A minibinder against NAD(P)H-dependent oxidoreductase subunit E

A helical tyrosine, able to offer both an aromatic face and a hydrogen bond, marked the binding site on NAD(P)H-dependent oxidoreductase subunit E from Lachnoclostridium edouardi. Its partner in this study was a minibinder of 68 residues. All structures and binding outcomes described here were predicted by computation, and none was measured.

Target sequence: MNKNQQMSDEECKEVFEYYGKQKDKKSQEQLAAMLSEIQEICGFISPEMAEKAAETAGVKQTVIDSLVRLYPSLKAAPYRHKIVMCTGARCKENGSAPLIKMARELLKTDKNGLSSDKSILLETRDCLKQCKSGPNISVDGEIVNHIGEKELKQVIESLENKEKALY

Starting binder: NNVREPLRKGIRMSMADIIAFIMSIPSPEERLRELEEIMEILAKQGEYELLAQSNKLYRIMKKEIEAQ

Backbone model:
Amino acid sequence: MNKNQQMSDEECKEVFEYYGKQKDKKSQEQLAAMLSEIQEICGFISPEMAEKAAETAGVKQTVIDSLVRLYPSLKAAPYRHKIVMCTGARCKENGSAPLIKMARELLKTDKNGLSSDKSILLETRDCLKQCKSGPNISVDGEIVNHIGEKELKQVIESLENKEKALY
Amino acid sequence: NNVREPLRKGIRMSMADIIAFIMSIPSPEERLRELEEIMEILAKQGEYELLAQSNKLYRIMKKEIEAQ
Repeated sequence: MNKNQQMSDEECKEVFEYYGKQKDKKSQEQLAAMLSEIQEICGFISPEMAEKAAETAGVKQTVIDSLVRLYPSLKAAPYRHKIVMCTGARCKENGSAPLIKMARELLKTDKNGLSSDKSILLETRDCLKQCKSGPNISVDGEIVNHIGEKELKQVIESLENKEKALY
Repeated sequence: NNVREPLRKGIRMSMADIIAFIMSIPSPEERLRELEEIMEILAKQGEYELLAQSNKLYRIMKKEIEAQ
């Protein structure tokens, strides 16, 4: 069962607060330890988490990116596309739960929300700030309102076809 | 010390070994001090995965002291 992204965000907040207070927060060993904890929570180091890690430690993001490349056990985000689906109460009333189940089945997501070829990340969040027009999803940052089963299948097929065209 | 000396010699230790040693210490404040010393050794040796796990344990123990 995939972890709700809100729970993962809360766990990472505690990590960032702790490491941001360390006197040696900029050292390679503390940066790597922080990234290791983030990866344990999230499965990989997303661009967003790399940015927050850099802000937390007071280093440039290129430092974080270099460390992720340097250490074989640290894994950058493997996906090229992200789908975010709403789990908020209004979206549930409009039928989001069966849509989320269908998306997981179509993508064959793992425990971290990655599709079987890892090209697509499926996340859930409690609010996309479009509740009146639900069910809503975000596709690479663009909100799609009033999504149903047909539209969701089309979105997923479109993203999968983009990955095949790169073959 | 049956954790710090093996670590300095490069003997592999598990997180379970570290936890067992730390929890054998009766004083919660002494536990934190000992863990801090272990974390310094781990950092110098580049054991960042054990350092990360030790940082987690440190936060757990500190919360327990603050809740007393």

The tyrosine was target Y18, and the starting binder approached it with its fourth helix. Binder N55 hydrogen-bonded to target Y18, Y19 and Q30. To one side, binder Y48, L51 and A52 covered the surface around target A32 and A33. To the other, binder K56, R59 and K63 formed salt bridges with target E40, E37 and E14, respectively. In each round, a script made one mutation in the parent sequence, meaning the best design up to that point.

Round 1. A43→W placed a bulky indole in the binder's third helix, where alanine had rested against target E29. When binding to the target was modelled, the result was a large loss relative to the parent sequence. The variant had no reliable docked arrangement, so its contacts could not be read. Tryptophan may have needed more room than this edge of the interface offered.

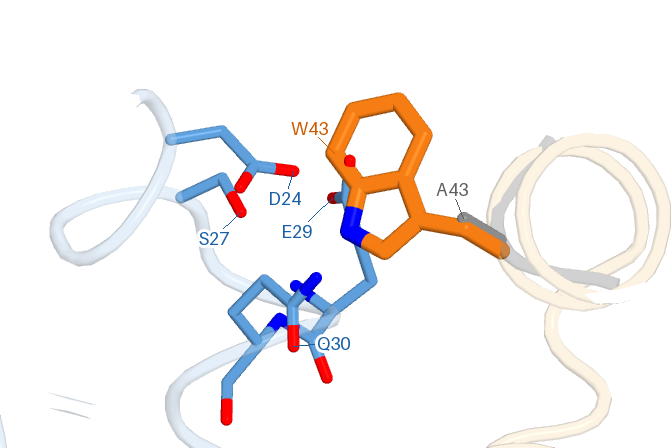
A43→W laid onto the earlier design's pose near target D24, S27, E29 and Q30, with the old side chain gray, the new one orange and target residues blue. The close-ups each come from a single predicted structure, whose polar contacts are dashed; only those that persist from model to model count as bonds in the text.

Round 2. E29→L changed the binder's own E29, a third-helix residue with no lasting contact with the target. Built from the parent sequence, the variant was predicted to be the stronger binder, and the mutation was carried forward. Leucine made no lasting contact either, so the contacts did not explain the gain. Removing a negative charge may have suited an acidic site, or leucine may have steadied the binder's fold.

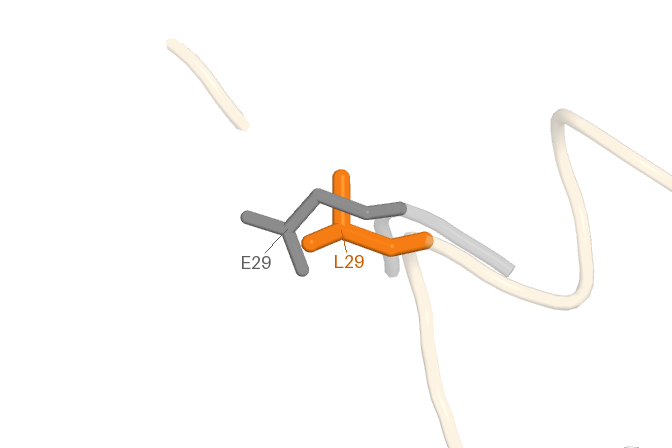
E29→L on the binder, with no target residue close enough to be drawn.

Round 3. Y48→L replaced a fourth-helix tyrosine that lay against target A32, S36 and Y71 and hydrogen-bonded to target S73. The predicted affinity trailed that of the parent sequence by a wide margin. No dependable complex emerged. Although hydrophobic, leucine is shorter and branched, and probably could not cover the surface spanned by a flat ring.

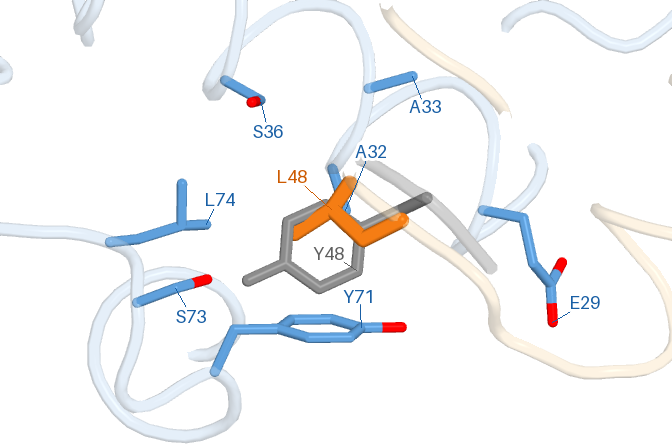
Y48→L among target E29, A32, A33, S36, Y71, S73 and L74.

Round 4. Y48→Q exchanged the same ring, with its packing and its hydrogen bond to target S73, for a flexible amide. Computed binding showed a large loss against the parent sequence, and the variant could not be placed with confidence. Glutamine can form hydrogen bonds, but that capacity was apparently a poor substitute for a broad nonpolar face beside target A32 and Y71.

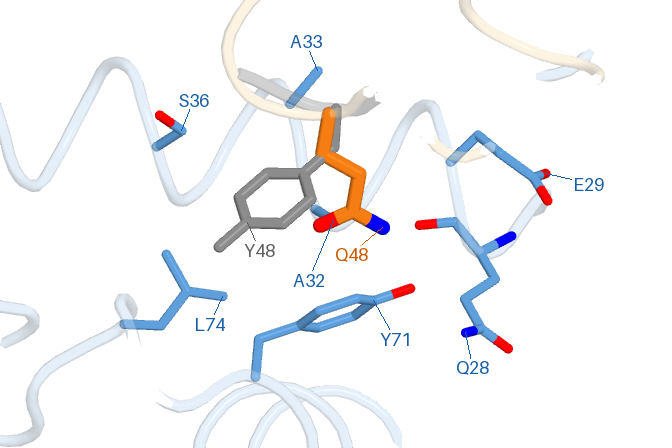
Y48→Q superimposed on the earlier pose, near target A32, A33, S36, Y71 and L74.

Round 5. R59→L removed a fourth-helix arginine that leaned on target Y18 and formed a salt bridge with target E37. The variant was expected to be a far weaker binder than the parent sequence. Its position on the target was unresolved. Leucine could in principle meet the tyrosine, but it lacked the reach and charge to pair with the glutamate, a likely source of the loss.

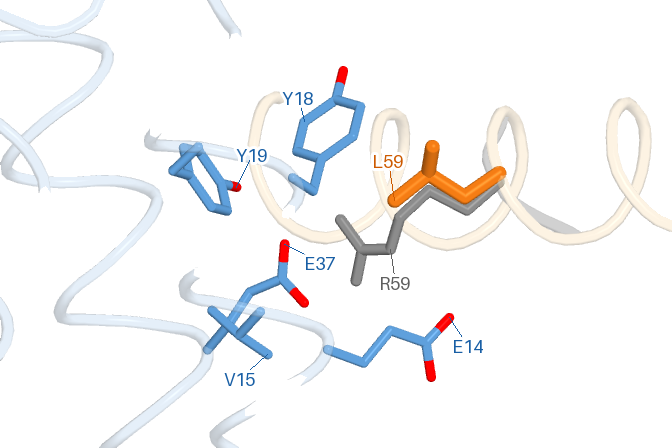
R59→L laid onto the earlier pose, beside target E14, V15, Y18, Y19 and E37.

Round 6. K63→A shortened the lysine near the end of the fourth helix that had paired with target E14. The modelled affinity fell far below that of the parent sequence, and no trustworthy binding mode remained. Since alanine suits helices well, the missing salt bridge was a more plausible cause than damage to the fold.

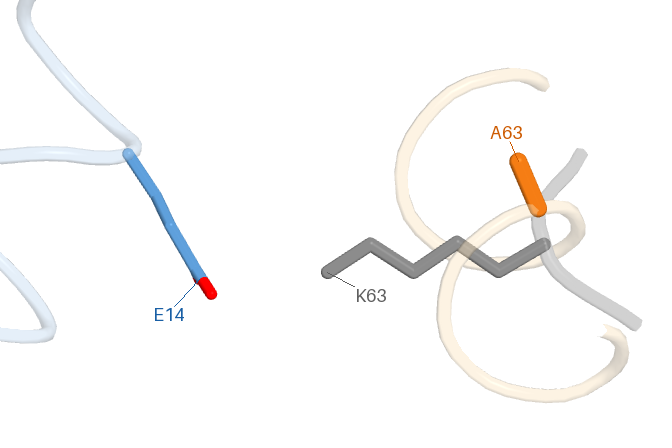
K63→A opposite target E14.

Round 7. R59→K put a different basic side chain where arginine had engaged target Y18 and E37. The prediction for binding was a large loss relative to the parent sequence. The complex was too uncertain to interpret, but positive charge alone seemed insufficient. Arginine's flat guanidinium group can lie against a ring while donating hydrogen bonds to a carboxylate, a combination that lysine's compact amine reproduces poorly.

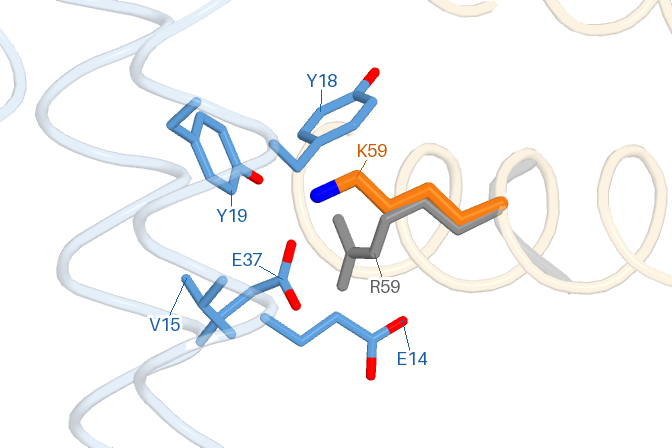
R59→K overlaid on the earlier pose, with target E14, V15, Y18, Y19 and E37.

Round 8. L51→S introduced a small polar residue in the fourth helix, where leucine had nestled against target E29 and A33. Derived from the parent sequence, this variant was computed to be much the weaker binder. It found no well-defined seat on the target. Serine probably left the methyl group of target A33 and the aliphatic part of target E29 uncovered.

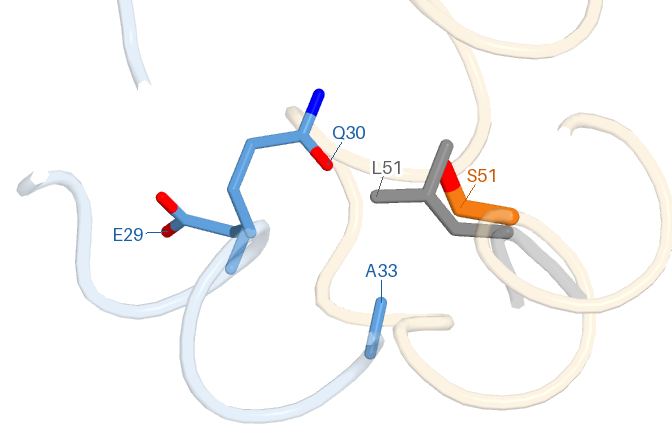
L51→S laid onto the earlier pose, facing target E29, Q30 and A33.

Round 9. A43→H set an imidazole ring at a position where alanine now only grazed target E29. The affinity predicted for it lagged far behind that of the parent sequence, and new contacts could not be assigned. Histidine is mostly uncharged at neutral pH, so it may have added awkward bulk with little attraction to the glutamate.

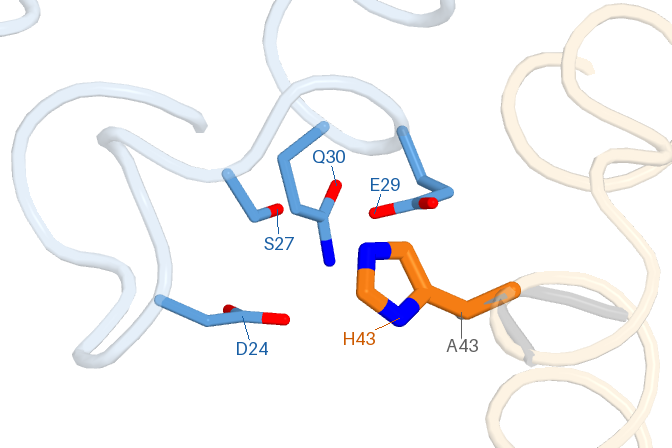
A43→H superimposed on the earlier pose, near target D24, S27, E29 and Q30.

Round 10. K63→H substituted histidine for the lysine that formed the salt bridge to target E14. Modelled binding again showed a large loss relative to the parent sequence, with no settled orientation for the binder. Shorter and much less basic than lysine, histidine probably could not maintain the ion pair, in keeping with the result for alanine.

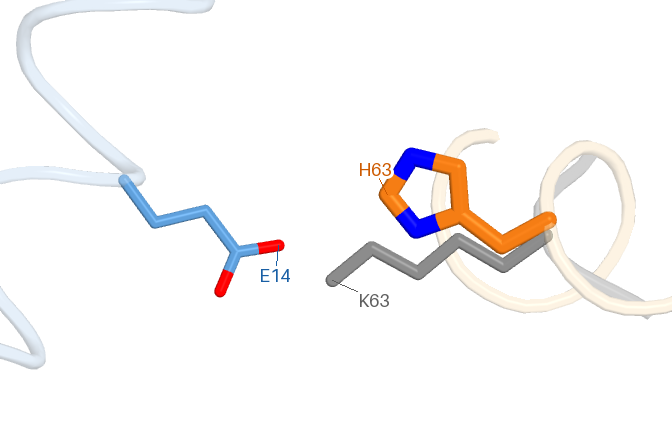
K63→H beside target E14.

Round 11. A43→L enlarged the alanine that brushed target E29 into a longer aliphatic side chain. Compared with the parent sequence from which it was made, the variant was predicted to bind far more weakly. No credible docking was obtained. Because leucine has neither a ring nor a polar group, the result suggested that fit was the difficulty it shared with tryptophan and histidine.

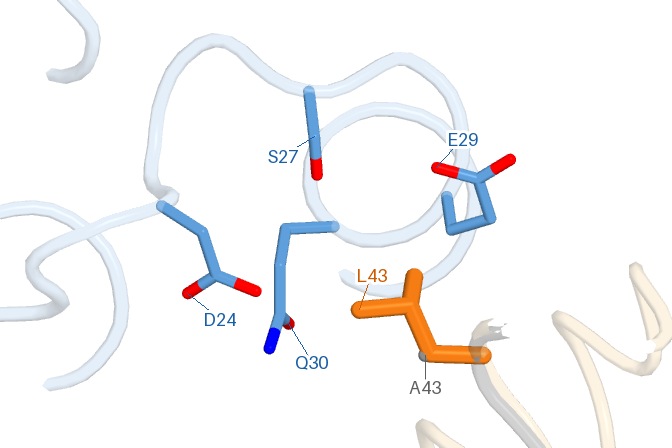
A43→L overlaid on the earlier pose, with target D24, S27, E29 and Q30.

Round 12. A43→I replaced that alanine, and its faint contact with target E29, with an isomer of leucine. The computed affinity roughly equalled that of the parent sequence, which was retained. Isoleucine settled against target E29, although the fuller contact brought no evident benefit. Shape therefore seemed to matter more than volume alone: branching next to the backbone may have directed the bulk into available space.

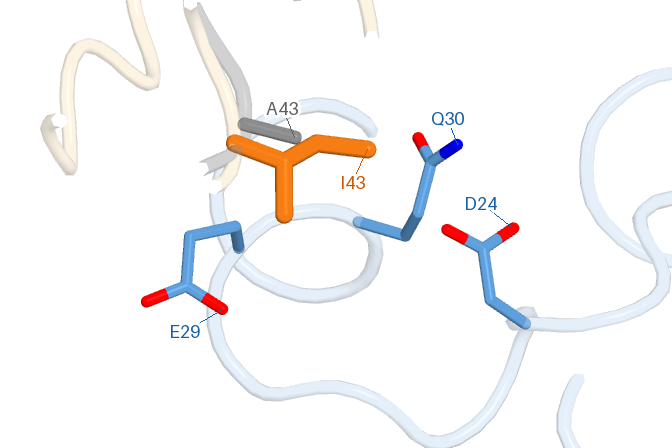
A43→I near target D24, E29 and Q30.

Round 13. R59→W offered an aromatic side chain in place of the arginine that touched target Y18 and paired with target E37. When binding was computed, the result was a large loss against the parent sequence. The binder's placement was unreliable. Taken with leucine and lysine, tryptophan suggested that this position needed arginine's combination of reach, flatness and charge.

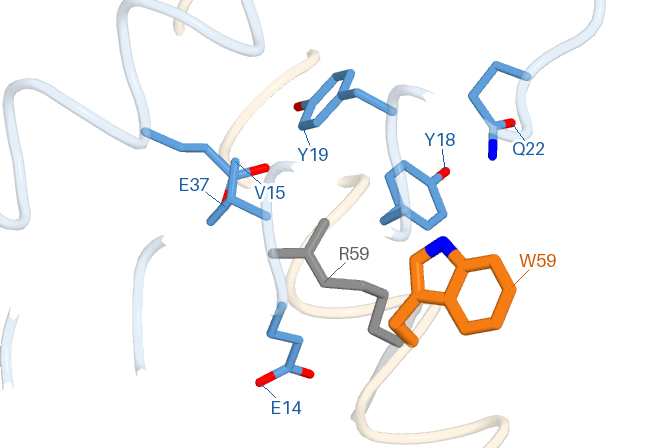
R59→W laid onto the earlier pose, among target E14, V15, Y18, Y19, Q22 and E37.

Round 14. Y48→F removed the hydroxyl from the tyrosine that contacted target A32, S36 and Y71 and hydrogen-bonded to target S73. The variant was predicted to be a stronger binder than the parent sequence and took its place. Phenylalanine gave up the hydrogen bond, kept the packing and also reached target A33 and L74. The ring thus appeared to be what leucine and glutamine had lacked, and without its hydroxyl it may have sat more snugly on this largely nonpolar patch.

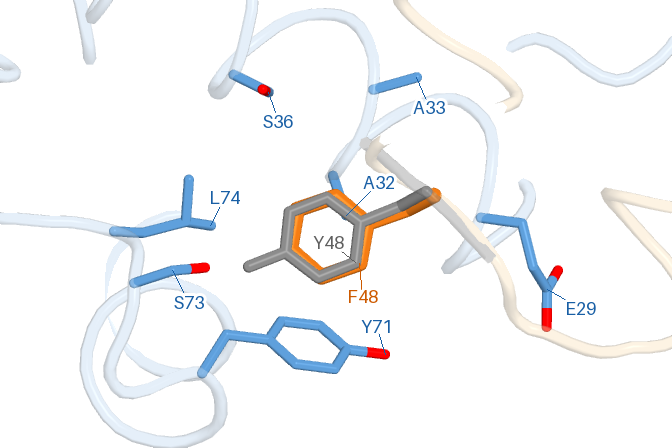
Y48→F among target E29, A32, A33, S36, Y71, S73 and L74.

Round 15. Q53→S shortened a fourth-helix glutamine that, in the new parent sequence, hydrogen-bonded to target E40. The expected affinity trailed that of the parent sequence, and the mutation was dropped. Serine made no persistent contact with the target. Its hydroxyl probably lay too close to the backbone to reach the carboxylate.

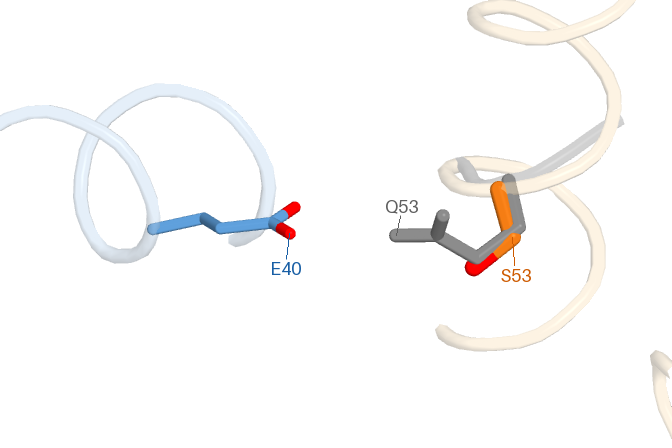
Q53→S opposite target E40.

Round 16. K63→F exchanged the lysine paired with target E14 for a nonpolar ring. Predicted binding suffered a large loss relative to the parent sequence, and no convincing complex formed. Small, polar and aromatic replacements had now fared alike, pointing to the missing positive charge as their common defect.

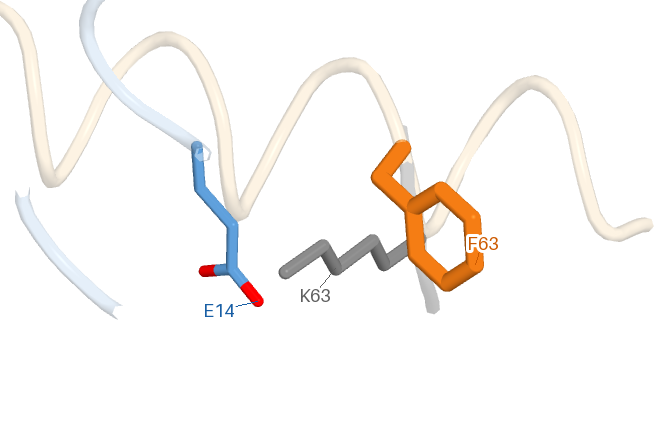
K63→F beside target E14.

Round 17. M39→I altered a third-helix methionine that made only glancing contact with target Y18. Built from the parent sequence, the variant was modelled as the stronger binder and became the new parent sequence. Isoleucine still only skimmed the tyrosine, but contacts shifted elsewhere. Binder L51 gained target Q30 and binder Y58 came to rest on target Y18, while binder K56 lost its packing against target E37. The stiffer side chain may have acted indirectly, adjusting how the fourth helix was presented.

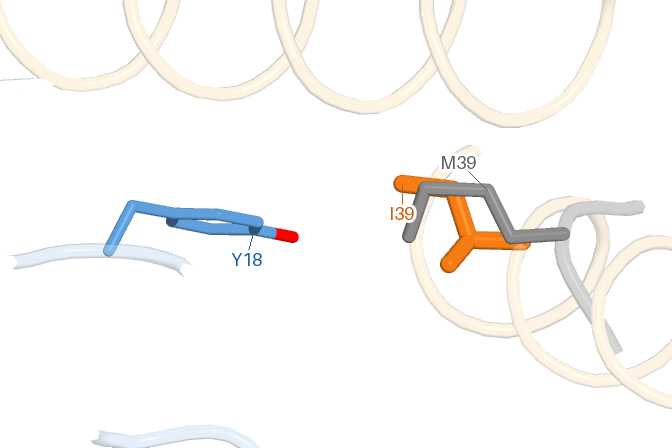
M39→I near target Y18.

Round 18. F48→K put a charged, flexible chain where the ring had lain against target A32, A33, S36, Y71 and L74. Its predicted affinity fell far short of that of the parent sequence. The binding geometry could not be established. Lysine probably both forfeited the ring's packing and brought a strongly hydrated amine onto a mostly nonpolar surface.

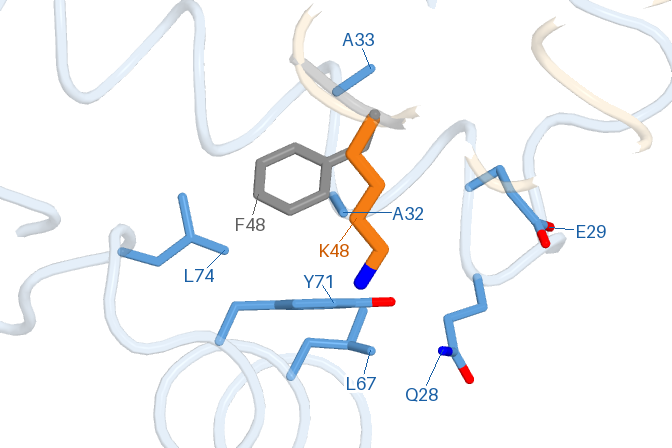
F48→K superimposed on the earlier pose, near target E29, A32, A33, L67, Y71 and L74.

Round 19. Q53→K added a positive charge at a glutamine that, in the current parent sequence, had no stable contact with the target. Computed binding showed approximate parity with the parent sequence, which was kept. Lysine likewise found no regular partner, suggesting that extra charge near an acidic surface was worth little without a well-placed pairing.

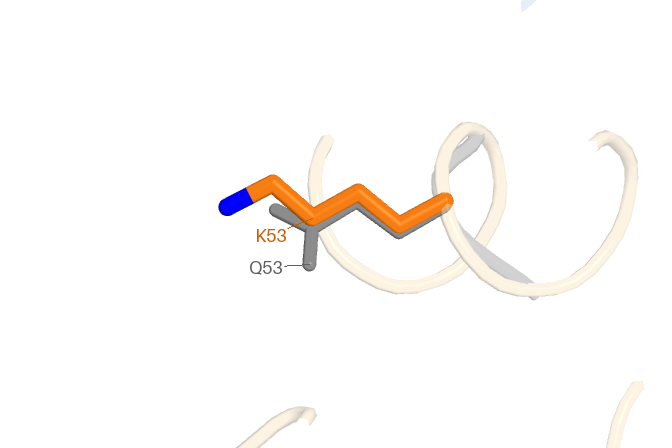
Q53→K on the binder, with no target residue near enough to be drawn.

The best design overall was the one reached in round 17, carrying E29→L/M39→I/Y48→F. It was predicted to bind far better than the starting binder, and its interface was modelled with confidence.

Final binder: NNVREPLRKGIRMSMADIIAFIMSIPSPLERLRELEEIIEILAKQGEFELLAQSNKLYRIMKKEIEAQ

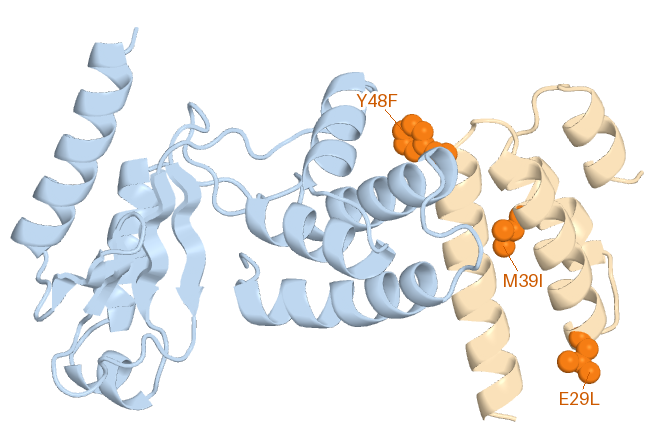
The whole final complex, with the target pale blue, the binder pale orange and the side chains changed by E29→L/M39→I/Y48→F as orange spheres.

The predictions favored a binding helix that was nonpolar toward one end and basic toward the other. At binder position 48 they preferred an aromatic ring, phenylalanine above tyrosine, against target A32, A33, S36, Y71 and L74, with binder L51 and A52 extending the cover over target A33. At the basic end they favored arginine at 59, which in the final design lay on target Y18 and formed salt bridges with target E14 and E37, and lysine at 63, also paired with target E14.

Binder N55 hydrogen-bonded to target Y18, Y19 and Q30 in the middle of the site. Binder E49, K56 and Y58 added a hydrogen bond to target S73, a salt bridge to target E40 and packing against target Y18, respectively. These residues, like A52, were never mutated, so their importance rested on the modelled contacts alone. In the binder's third helix, the predictions favored leucine at 29 and isoleucine at 39, despite little or no direct contact.

The changes to avoid in the binder, as far as the predictions went, were loss of the ring at 48, a small polar residue at 51, serine at 53, uncharged residues at 63, and replacement of arginine at 59, even by lysine. Position 43 accepted alanine or isoleucine, but was predicted to bind far worse with leucine, histidine or tryptophan.